# What does this helical target ask of an antibody?

Target, a bacterial periplasmic heavy metal sensor (possibly one domain of it): MQQQRTIGLKPEQRTTITRAIQEFQTKVLDLQWQMQDETQRLTELLDKPAVDQTAALAQIDKLLAVERDVKRAHIGLLIQIKNNLTADQQARLRQVSSP

Starting binder, an antibody Fv with heavy-chain and light-chain variable domains: VH: DVQLQESGPSLVKPSQTLSLTCSVTGDSIFSLIWSWIRKFPGNRLEYMGFVINNIYTEYNPSLKSRISITRDTSKNQYYLDLNSVTTEDTATYYCANNNLVYWGQGTLVTVSA VL: DIVLTQSPATLSVTPGNSVSLSCRASQSIGNKLHWYQQKSHESPRLLIKYASSSVSGIPSRFSGSGSGTDFTLSINSVETEDFGMYFCQQSKELLPTFGGGTKLEIK

This is the structural model for those sequences.
Amino acid sequence: MQQQRTIGLKPEQRTTITRAIQEFQTKVLDLQWQMQDETQRLTELLDKPAVDQTAALAQIDKLLAVERDVKRAHIGLLIQIKNNLTADQQARLRQVSSP
Amino acid sequence: DVQLQESGPSLVKPSQTLSLTCSVTGDSIFSLIWSWIRKFPGNRLEYMGFVINNIYTEYNPSLKSRISITRDTSKNQYYLDLNSVTTEDTATYYCANNNLVYWGQGTLVTVSA
Amino acid sequence: DIVLTQSPATLSVTPGNSVSLSCRASQSIGNKLHWYQQKSHESPRLLIKYASSSVSGIPSRFSGSGSGTDFTLSINSVETEDFGMYFCQQSKELLPTFGGGTKLEIK
């Protein structure tokens, strides 16, 4: 049975990654609540017998902006983690996470 | 609307590997960190570990020689493998996302001969 | 490891009365303390984030206070749907830990 390996973070790497994860989680939680609110507003606009297209499309733009910010936060976190790891650490992690 | 659902065996024999799947349905653009948590009889919660996408994992030190958490990048699924189980691993197992805001409904796994 | 000690283990209350649940950390965790409710046959639900910040969709009778090592969840005028388990969780460290829980039950 082969041993599973952790990637062996140094203390400063662990501190940096922990901070990045915590900042990411705070931002995403706020965006998650914003998305729920903005989706509710869109639902209300679309439920009217005569739908105001200008208002509905403006509301879609708000939802798209939230989605953009979430996707940027995801990629940003992944980049921060990757850049804080050595190439050897990254290679070890890929072997553990196979396929 | 985001839902997480655990699946796998409800009974596992000692010394075997406990394997569970978390399936994610709905629009989950907010989830990047995929966690497993278990609740023992007596209501004690233990955080087991997480995977970020398919590139970074951290495990509870008490489990790290036995645990593996992985994500299939082609599916909305991630997995828990816990090797060499004993009766002390009997618990309700939950998958959860970022900040532990969304949890699955939990699946009871009993380890018994 | 950061140990979270919740007290009391069980709290019996008549609906309409107010209660406070305690969580004490073994070392300072700033405001990185979160509260969850778990009712029978349900998954945990986030009630309070970062010691005192409200969560959308959670009734205003739930509030949190404290910082550092001593934290309190307050439930003003307990309702029958509030009975169940309450857990605190720290996010100061990369791997969170949970308190032992407080069971809120009808008196």
């Amino acid at each position: 049975m082969q041993q599973q390996r952790t990637i062996g973070l140094k203390p400063e790497q662990r501190t940096t990654i922990t901070r990045a994860i915590q900042e990411f989680q705070t931002k995403v939680l706020d965006l998650q609540w914003q998305m729920q609110d903005e989706t509710q507003r869109l639902t209300e606009l679309l439920d009217k017998p005569a739908v105001d297209q200008t208002a509905a499309l403006a509301q879609i733009d708000k939802l798209l902006a939230v989605e953009r910010d979430v996707k940027r936060a995801h990629i940003g976190l992944l980049i921060q983690i990757k850049n804080n790891l050595t190439a050897d650490q990254q290679a070890r992690l890929r072997q553990v996470s196979s396929p | 609307d985001v839902q997480l659902q655990e699946s796998g065996p409800s009974l596992v024999k000692p010394s075997q590997t406990l394997s569970l799947t978390c399936s994610v349905t709905g629009d989950s653009i907010f989830s990047l960190i995929w966690s497993w948590i278990r609740k023992f009889p007596g209501n004690r919660l233990e955080y087991m570990g997480f995977v970020i996408n398919n590139i970074y994992t951290e495990y509870n030190p008490s489990l790290k020689s036995r645990i593996s958490i992985t994500r299939d990048t082609s599916k909305n699924q991630y997995y828990l493998d816990l090797n060499s189980v004993t009766t002390e691993d009997t618990a309700t197992y939950y998958c959860a996302n970022n900040n532990l805001v969304y949890w699955g409904q939990g699946t009871l796994v009993t380890v018994s001969a | 490891d950061i140990v979270l000690t919740q007290s009391p283990a069980t709290l019996s209350v008549t609906p309409g009365n107010s209660v406070s649940l305690s969580c004490r950390a073994s070392q300072s965790i700033g405001n990185k303390l979160h509260w969850y409710q778990q009712k029978s046959h349900e998954s945990p639900r986030l009630l309070i984030k970062y010691a005192s910040s409200s969560v959308s969709g959670i009734p205003s009778r739930f509030s949190g206070s404290g910082s550092g090592t001593d934290f309190t969840l307050s439930i003003n005028s307990v309702e029958t749907e509030d009975f169940g388990m309450y857990f605190c969780q720290q996010s100061k460290e990369l791997l969170p830990t949970f308190g032992g829980g407080t069971k809120l039950e009808i008196k």

Where does the binder sit? Mostly on the target's helices, across a surface that mixes greasy residues (I17, I21, F24, L29, W33, V70, L78, I81) with polar and charged ones (R14, Q25, Q32, Q36, E67). The heavy chain covers most of it, and the light chain leans on the stretch from T18 to W33. Residues are numbered sequentially along each chain.

No lab measurement stands behind what follows: the structures are predicted, and each effect is called from how a structure prediction model scores the interface. Whether any of these designs really binds is unknown. Each candidate is built on the best design so far, which we call the reference.

## Heavy-chain F30M with light-chain Y50L

Heavy-chain F30, in CDR-H1, packs against the target's V28, L31, Q32, M35 and V70. Light-chain Y50, in CDR-L2, only just reaches T26. Do F30M and Y50L together favour binding or disfavour it?

Prediction: Neither, it seems. The candidate ranks about level, and the reference stays. M30 keeps M35 and V70 and adds K71 but gives up the rest, while L50 now packs on L29. One greasy side chain stands in for another at position 30, which may be why little changes.

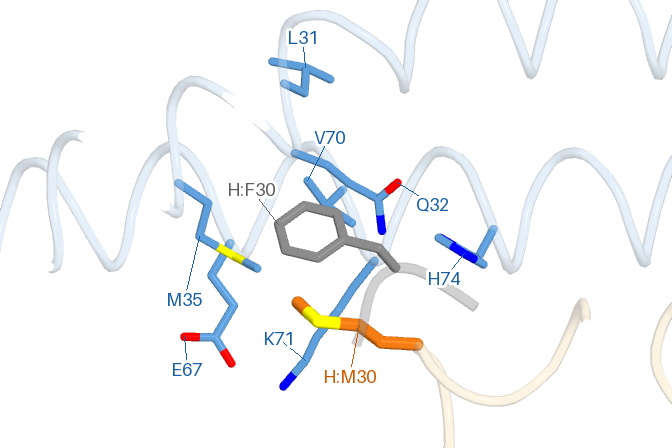
Heavy-chain F30M, old side chain gray and new one orange, with the target's L31, Q32, M35, E67, V70, K71 and H74 in blue. Here and below, any dashes link polar atoms that lie close in one sampled model; a bond that most other predictions lack is treated as absent in the text.

## Heavy-chain Y56K

Heavy-chain Y56, in CDR-H2, lies against the target's L9, I17 and I81. Would you be able to tell me whether Y56K damages the interface between this binder and the target?

Prediction: Yes, binding likely suffers, and badly. The reference stays. The model settles on no reliable placement for this variant, so there are no new contacts to read. A likely reason is that lysine brings a positive charge to a greasy patch.

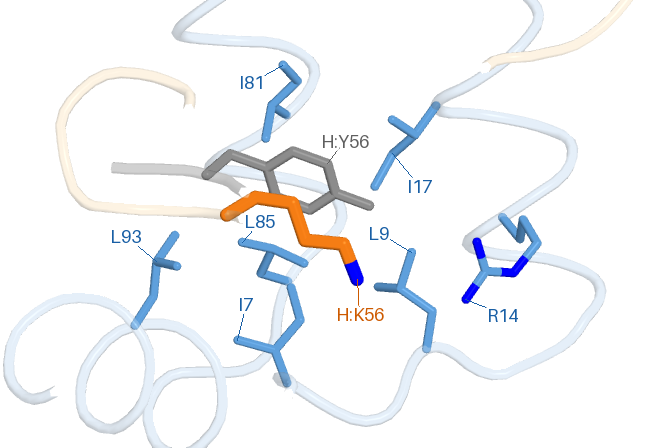
Heavy-chain Y56K, laid onto the earlier design's pose, near the target's L9, I17, I81 and L93.

## Heavy-chain T57L

Next door in CDR-H2, heavy-chain T57 has no steady contact with the target. Is T57L expected to be affinity-enhancing or affinity-reducing?

Prediction: Expected to be enhancing, by a large margin. This candidate becomes the reference. L57 packs on the target's Q3, V96 and S97, and nearby heavy-chain Y59 and T70 pick up contacts with Q3, S97 and S98. Leucine is larger and greasier than threonine, which probably lets it use a surface that threonine leaves alone.

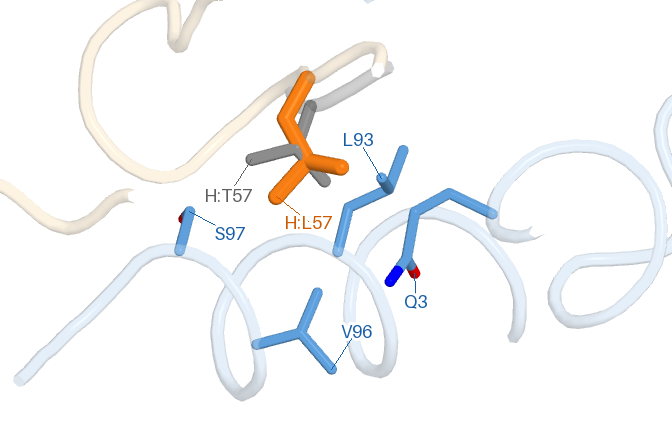
Heavy-chain T57L beside the target's Q3, L93, V96 and S97.

## Heavy-chain F50G with heavy-chain I55G

Heavy-chain F50 packs on the target's I21, and I55 on L78 and I81. Both belong to CDR-H2. May I ask you to tell me whether the F50G and I55G variant binds the target less or more avidly than the reference?

Prediction: Far less avidly. The reference stays. Neither glycine holds a steady contact, the pose shifts, and contacts from N54, Y56 and L57 are lost. Glycine has no side chain to pack with, a likely cause, though the pair can't be split into separate shares.

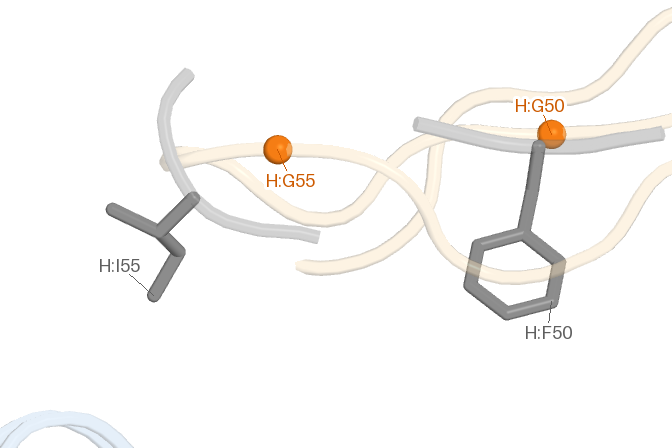
Heavy-chain I55G and F50G, with the old binder laid onto the new pose; no target residue is close enough to be drawn.

## Heavy-chain Y59V

In the reference, heavy-chain Y59 of CDR-H2 packs on the target's Q3. Does Y59V favour binding or disfavour it?

Prediction: Disfavours it, strongly. The reference stays. V59 packs on M1 instead, while L57 loses S97 and two backbone hydrogen bonds, from I29 to H74 and from N54 to S97, disappear. Valine is smaller and has no aromatic ring, so it probably can't fill tyrosine's role here.

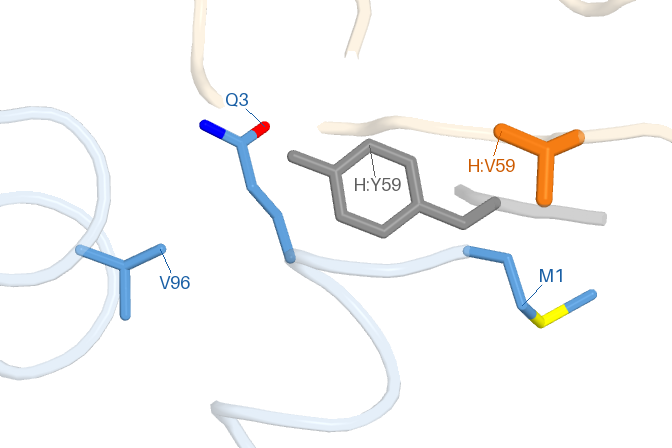
Heavy-chain Y59V with the target's M1, Q3 and V96.

## Heavy-chain L57T with heavy-chain N99G

Heavy-chain L57 packs on the target's Q3, V96 and S97. Heavy-chain N99, in CDR-H3, hydrogen-bonds to the backbone of Q25 and packs on Q25 and L29. Would you be able to tell me whether this pair of replacements damages the interface between this binder and the target?

Prediction: Yes, binding likely suffers a great deal. The reference stays. T57 loses its steady contacts, G99 only grazes L29, Q32 and W33, and the pose shifts. Glycine has no side chain with which to make asparagine's hydrogen bond. That plausibly adds to the cost of losing leucine, but the two effects arrive together.

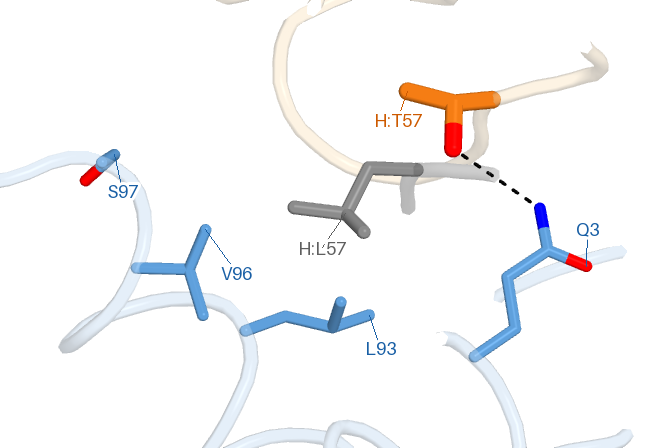
Heavy-chain L57T with the target's Q3, L93, V96 and S97.

## Heavy-chain I52W

Heavy-chain I52, in CDR-H2, packs on the target's I21. Is I52W expected to be affinity-enhancing or affinity-reducing?

Prediction: Expected to be strongly reducing. The reference stays. No placement of the variant is reliable enough to read contacts from. Tryptophan is much bulkier than isoleucine, and perhaps there is no room for it.

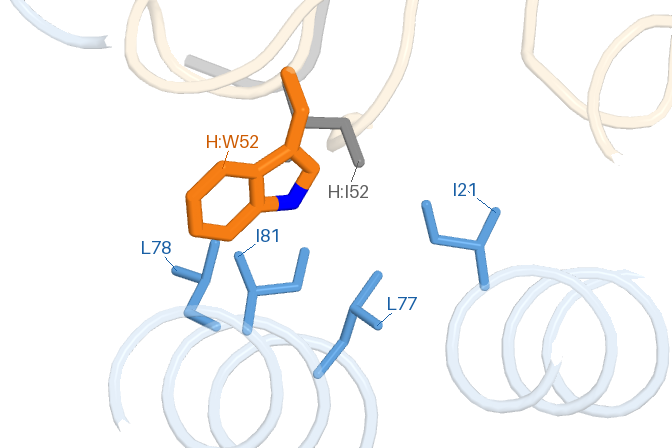
Heavy-chain I52W, laid onto the earlier design's pose, with the target's I21, L77, L78 and I81.

## Heavy-chain F30W and Y56V with light-chain S56A and L94Y

Four replacements come at once. Heavy-chain F30 touches V28, L31, Q32, M35 and V70 of the target, and heavy-chain Y56 touches I17, I21 and I81. Light-chain S56, in CDR-L2, packs on W33, and light-chain L94, in CDR-L3, on T18 and I21. May I ask you to tell me whether this variant binds the target less or more avidly than the reference?

Prediction: Much less avidly. The reference stays. W30 keeps most of its contacts, but V56 is left with I21 alone. A56 moves to Q40, and Y94 packs on Q22 and makes a backbone hydrogen bond to Q25. The pose shifts too. Valine's smaller surface at heavy-chain 56 may contribute, but nothing here isolates a culprit.

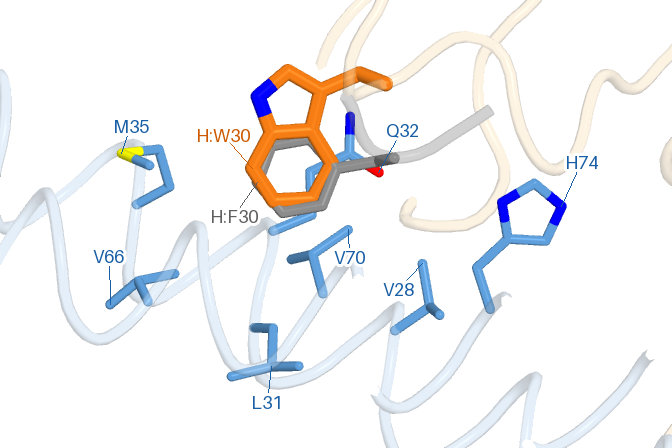
Heavy-chain F30W with the target's V28, L31, Q32, M35, V66, V70 and H74.

## Heavy-chain L32A and N99D with light-chain V55A and L94Y

Heavy-chain L32, in CDR-H1, packs on the target's F24, H74 and L78, while N99 holds Q25 and L29. Light-chain V55 packs on W33, and L94 on T18 and I21. Do these four replacements favour binding or disfavour it?

Prediction: Disfavour it, by a wide margin. The reference stays. A32 drops L78, D99 loses the hydrogen bond to Q25's backbone, A55 hardly reaches W33, and Y94 keeps only T18. The two alanines offer less greasy surface, a likely part of the loss, but the shares can't be told apart.

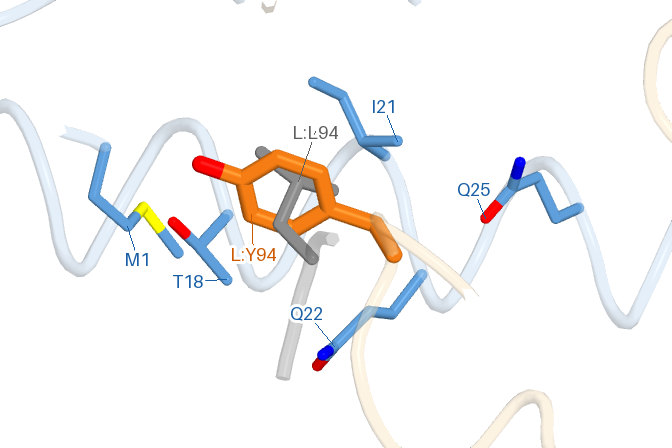
Light-chain L94Y with the target's M1, T18, I21, Q22 and Q25.

## Heavy-chain I29H and Y56W with light-chain V55W and S56V

Heavy-chain I29, in CDR-H1, packs on the target's E67 and V70 and makes a backbone hydrogen bond to H74. Heavy-chain Y56 packs on I17, I21 and I81. Light-chain V55 and S56 both pack on W33. Would you be able to tell me whether this set damages the interface between this binder and the target?

Prediction: No, it likely benefits binding. This candidate becomes the reference. Heavy-chain W56 reaches Q4, L9, I17, I21, I81 and L93. Light-chain W55 packs on L29, Q32, W33 and Q36 and hydrogen-bonds to Q36, while V56 adds Q36 and D37. H29 trades its old contacts for M35. The large aromatic surface of the two tryptophans probably helps, though the gain belongs to the set.

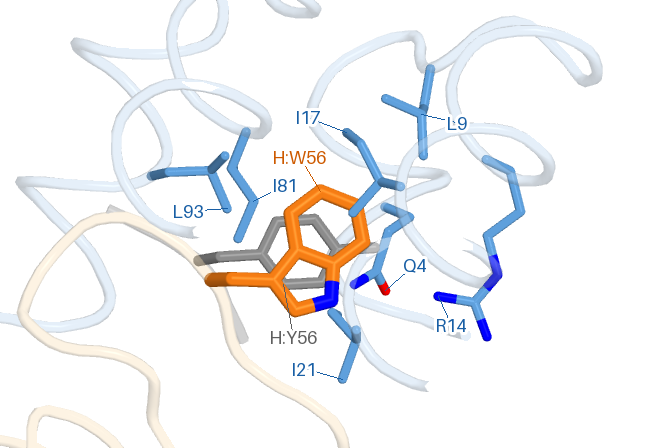
Heavy-chain Y56W with the target's Q4, L9, R14, I17, I21, I81 and L93.

## Heavy-chain I33Y

Heavy-chain I33, in CDR-H1, packs on the target's F24. Is I33Y expected to be affinity-enhancing or affinity-reducing?

Prediction: Expected to be reducing. The reference stays. Y33 keeps F24 and even gains a hydrogen bond to Q25, yet N54 loses its backbone hydrogen bond to S97, and W56 loses Q4 and L93. Tyrosine's extra bulk may disturb its neighbours by more than one hydrogen bond repays.

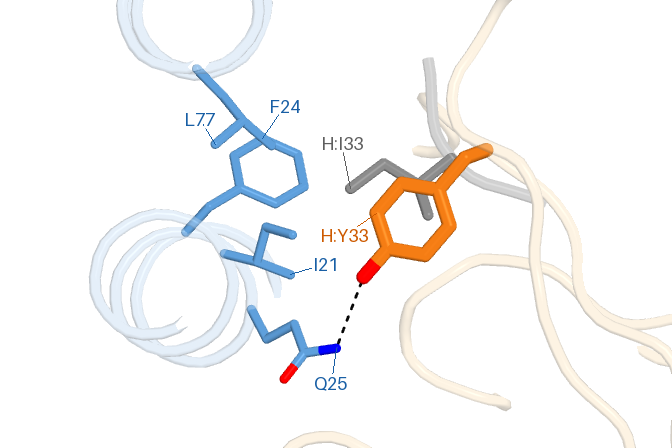
Heavy-chain I33Y with the target's I21, F24, Q25 and L77.

## Heavy-chain E58D

Heavy-chain E58, in CDR-H2, forms a salt bridge with the target's R14. May I ask you to tell me whether the E58D variant binds the target less or more avidly than the reference?

Prediction: About equally avidly. The reference stays. D58 gives up the salt bridge and merely skims M1 and Q4. Aspartate has the same charge on a shorter side chain, so it may fall short of R14; the level result suggests that this salt bridge adds little to the modelled binding.

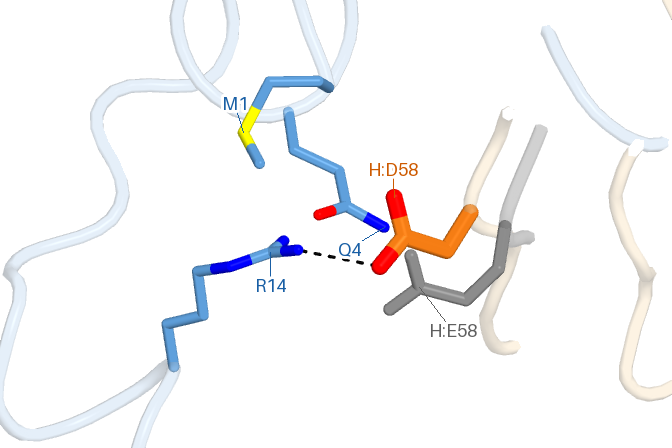
Heavy-chain E58D with the target's M1, Q4 and R14.

## Heavy-chain S28P with light-chain S91V

Heavy-chain S28, in CDR-H1, scarcely meets the target's E67, and light-chain S91, in CDR-L3, has no steady contact. Do S28P and S91V together favour binding or disfavour it?

Prediction: They favour it. This candidate becomes the reference. Neither P28 nor V91 makes a steady contact with the target, so the contacts don't explain the gain, and nothing shows which replacement matters.

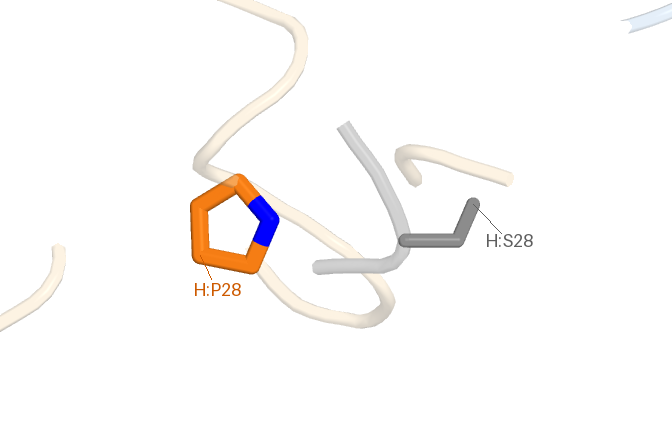
Heavy-chain S28P, with the old binder laid onto the new pose; no target residue is close enough to be drawn.

## Heavy-chain E58P with light-chain H34L, K49T and L94T

Heavy-chain E58 bridges to the target's R14. Light-chain H34, in CDR-L1, only brushes L29; K49, in the framework, packs on L29 and W33; and L94 packs on T18 and I21. Would you be able to tell me whether these four replacements damage the interface between this binder and the target?

Prediction: Yes, binding likely suffers severely. The reference stays. P58 and L34 hold no steady contact, T49 keeps only L29, and T94 swaps its packing for a hydrogen bond to T18's backbone. Heavy-chain N54 also loses R94, S97 and S98. Threonine is smaller and more polar than leucine, a possible factor at 94, but the cause stays shared among four.

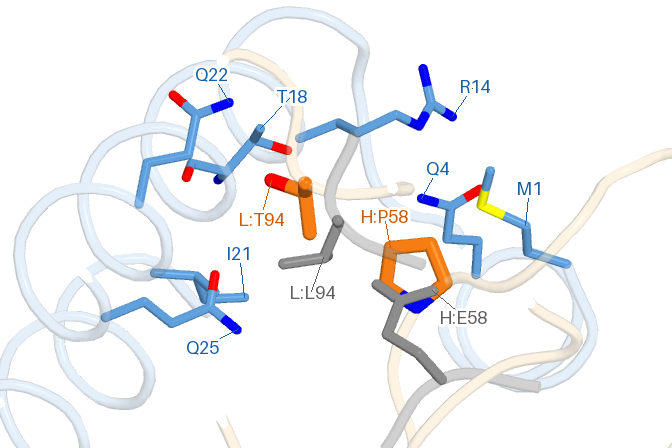
Light-chain L94T and heavy-chain E58P with the target's M1, Q4, R14, T18, I21, Q22 and Q25.

## Light-chain W55V

Light-chain W55 packs on the target's L29, Q32, W33 and Q36 and hydrogen-bonds to Q36. Is W55V expected to be affinity-enhancing or affinity-reducing?

Prediction: Expected to be strongly reducing. The reference stays. V55 hardly reaches W33, and hydrogen bonds from heavy-chain Y102 to Q36 and from light-chain S54's backbone to W33 go as well. Valine lacks tryptophan's broad aromatic surface, the likely reason. As a lone replacement, this isolates how much W55 matters in the model.

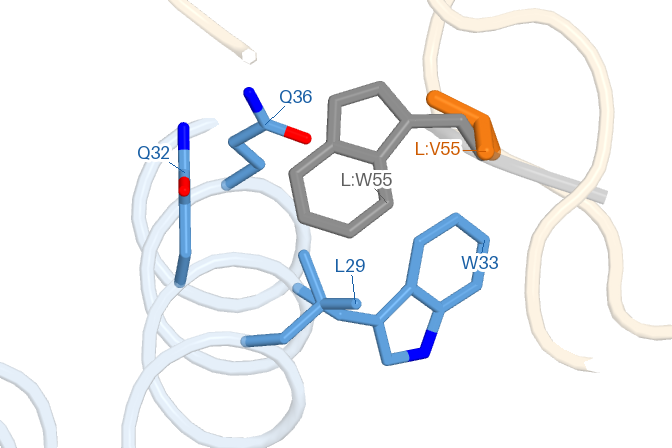
Light-chain W55V with the target's L29, Q32, W33 and Q36.

## Heavy-chain I33M with light-chain V56K

Heavy-chain I33 packs on the target's F24 and Q25, and light-chain V56 on W33, Q36 and D37. May I ask you to tell me whether the I33M and V56K variant binds the target less or more avidly than the reference?

Prediction: Less avidly. The reference stays. K56 keeps its packing and gains a salt bridge with D37 and a hydrogen bond to Q40, as its positive charge allows. M33, however, exchanges F24 for I21, and heavy-chain V101 loses Q32. The new polar contacts evidently don't offset the rest in the model, though which replacement costs more is unclear.

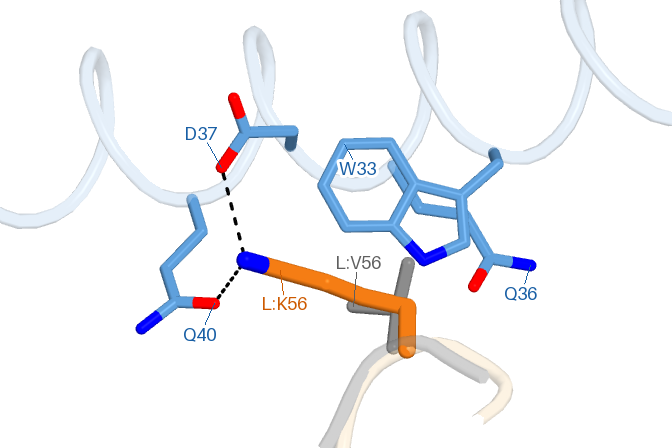
Light-chain V56K with the target's W33, Q36, D37 and Q40.

## Heavy-chain L32Y with light-chain L94Y

Heavy-chain L32 now packs on the target's F24, H74, L77 and L78, and light-chain L94 on T18 and I21. Do L32Y and L94Y together favour binding or disfavour it?

Prediction: Disfavour it, heavily. The reference stays. Y32 keeps H74 and adds V70 but loses F24, L77 and L78; Y94 trades I21 for Q22. Tyrosine is bulkier and more polar than leucine, which may suit these greasy spots poorly, but the two can't be separated.

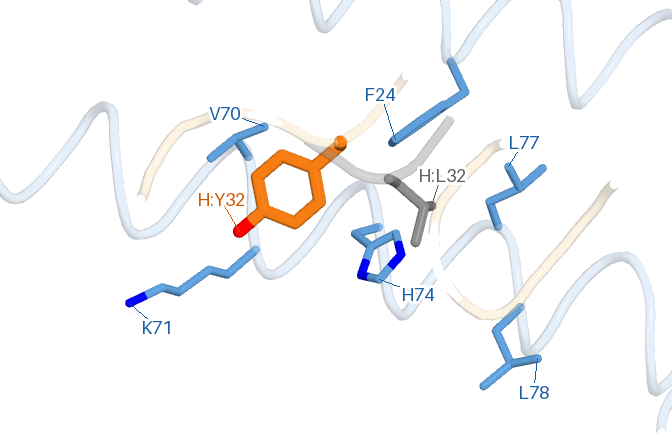
Heavy-chain L32Y with the target's F24, V70, K71, H74, L77 and L78.

## Heavy-chain L32F

The same heavy-chain L32, with the same four target contacts, is now replaced alone. Would you be able to tell me whether L32F damages the interface between this binder and the target?

Prediction: Yes, binding likely suffers. The reference stays. F32 keeps F24 and H74 and gains V70 but loses L77 and L78, while N54 loses R94 and its hydrogen bond to S97's backbone. Phenylalanine is just as greasy, so its bulkier ring is the likelier problem.

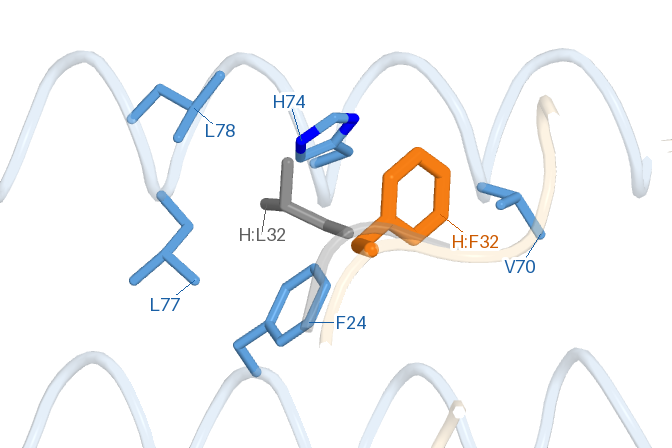
Heavy-chain L32F with the target's F24, V70, H74, L77 and L78.

## The design that stands at the end

The best design overall is the reference set by S28P and S91V, which also carries heavy-chain T57L, I29H and Y56W and light-chain V55W and S56V. It is predicted to be far better than the start, with a confidently modelled interface.

Final binder, heavy and light chains: VH: DVQLQESGPSLVKPSQTLSLTCSVTGDPHFSLIWSWIRKFPGNRLEYMGFVINNIWLEYNPSLKSRISITRDTSKNQYYLDLNSVTTEDTATYYCANNNLVYWGQGTLVTVSA VL: DIVLTQSPATLSVTPGNSVSLSCRASQSIGNKLHWYQQKSHESPRLLIKYASSSWVGIPSRFSGSGSGTDFTLSINSVETEDFGMYFCQQVKELLPTFGGGTKLEIK

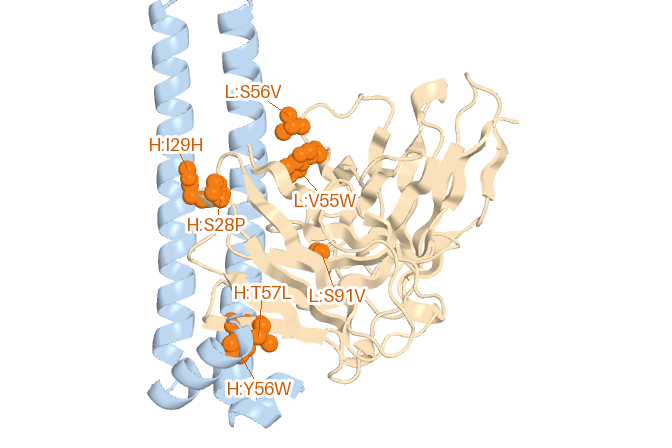
The whole final complex, target pale blue and binder pale orange, with the side chains that differ from the start as orange spheres.

## What this target wants from a binder

What do the predictions favor? First, a greasy heavy-chain CDR-H2. Leucine at 57 has the clearest support, since T57L alone brings a large gain by reaching Q3, V96 and S97. At 56 they favor a large aromatic over the greasy I17, I21 and I81: lysine alone fares far worse, and tryptophan arrives within an improving set. Tyrosine at 59 and isoleucine at 52 are best kept, and F50 and I55 seem to matter at least as a pair.

In CDR-H1, medium-sized greasy residues are favored: leucine at 32, where phenylalanine alone already costs something, and isoleucine at 33, where tyrosine does. In CDR-H3, asparagine at 99 holds Q25's backbone, and both candidates that replace it do far worse, though always in company.

On the light chain, tryptophan at 55 is the anchor, lying over L29, Q32, W33 and Q36. Leucine at 94 looks worth keeping against T18 and I21, but it was only ever changed alongside other residues.

What should a designer avoid? Charge on the greasy patch under heavy-chain 56, glycine in place of packing side chains, and extra bulk at heavy-chain 32, 33 and 52. Nor is a new polar contact a promise of gain: heavy-chain I33Y adds a hydrogen bond and still ranks worse, while E58D loses a salt bridge and ranks about level. Here the predictions reward well-fitted greasy and aromatic packing most.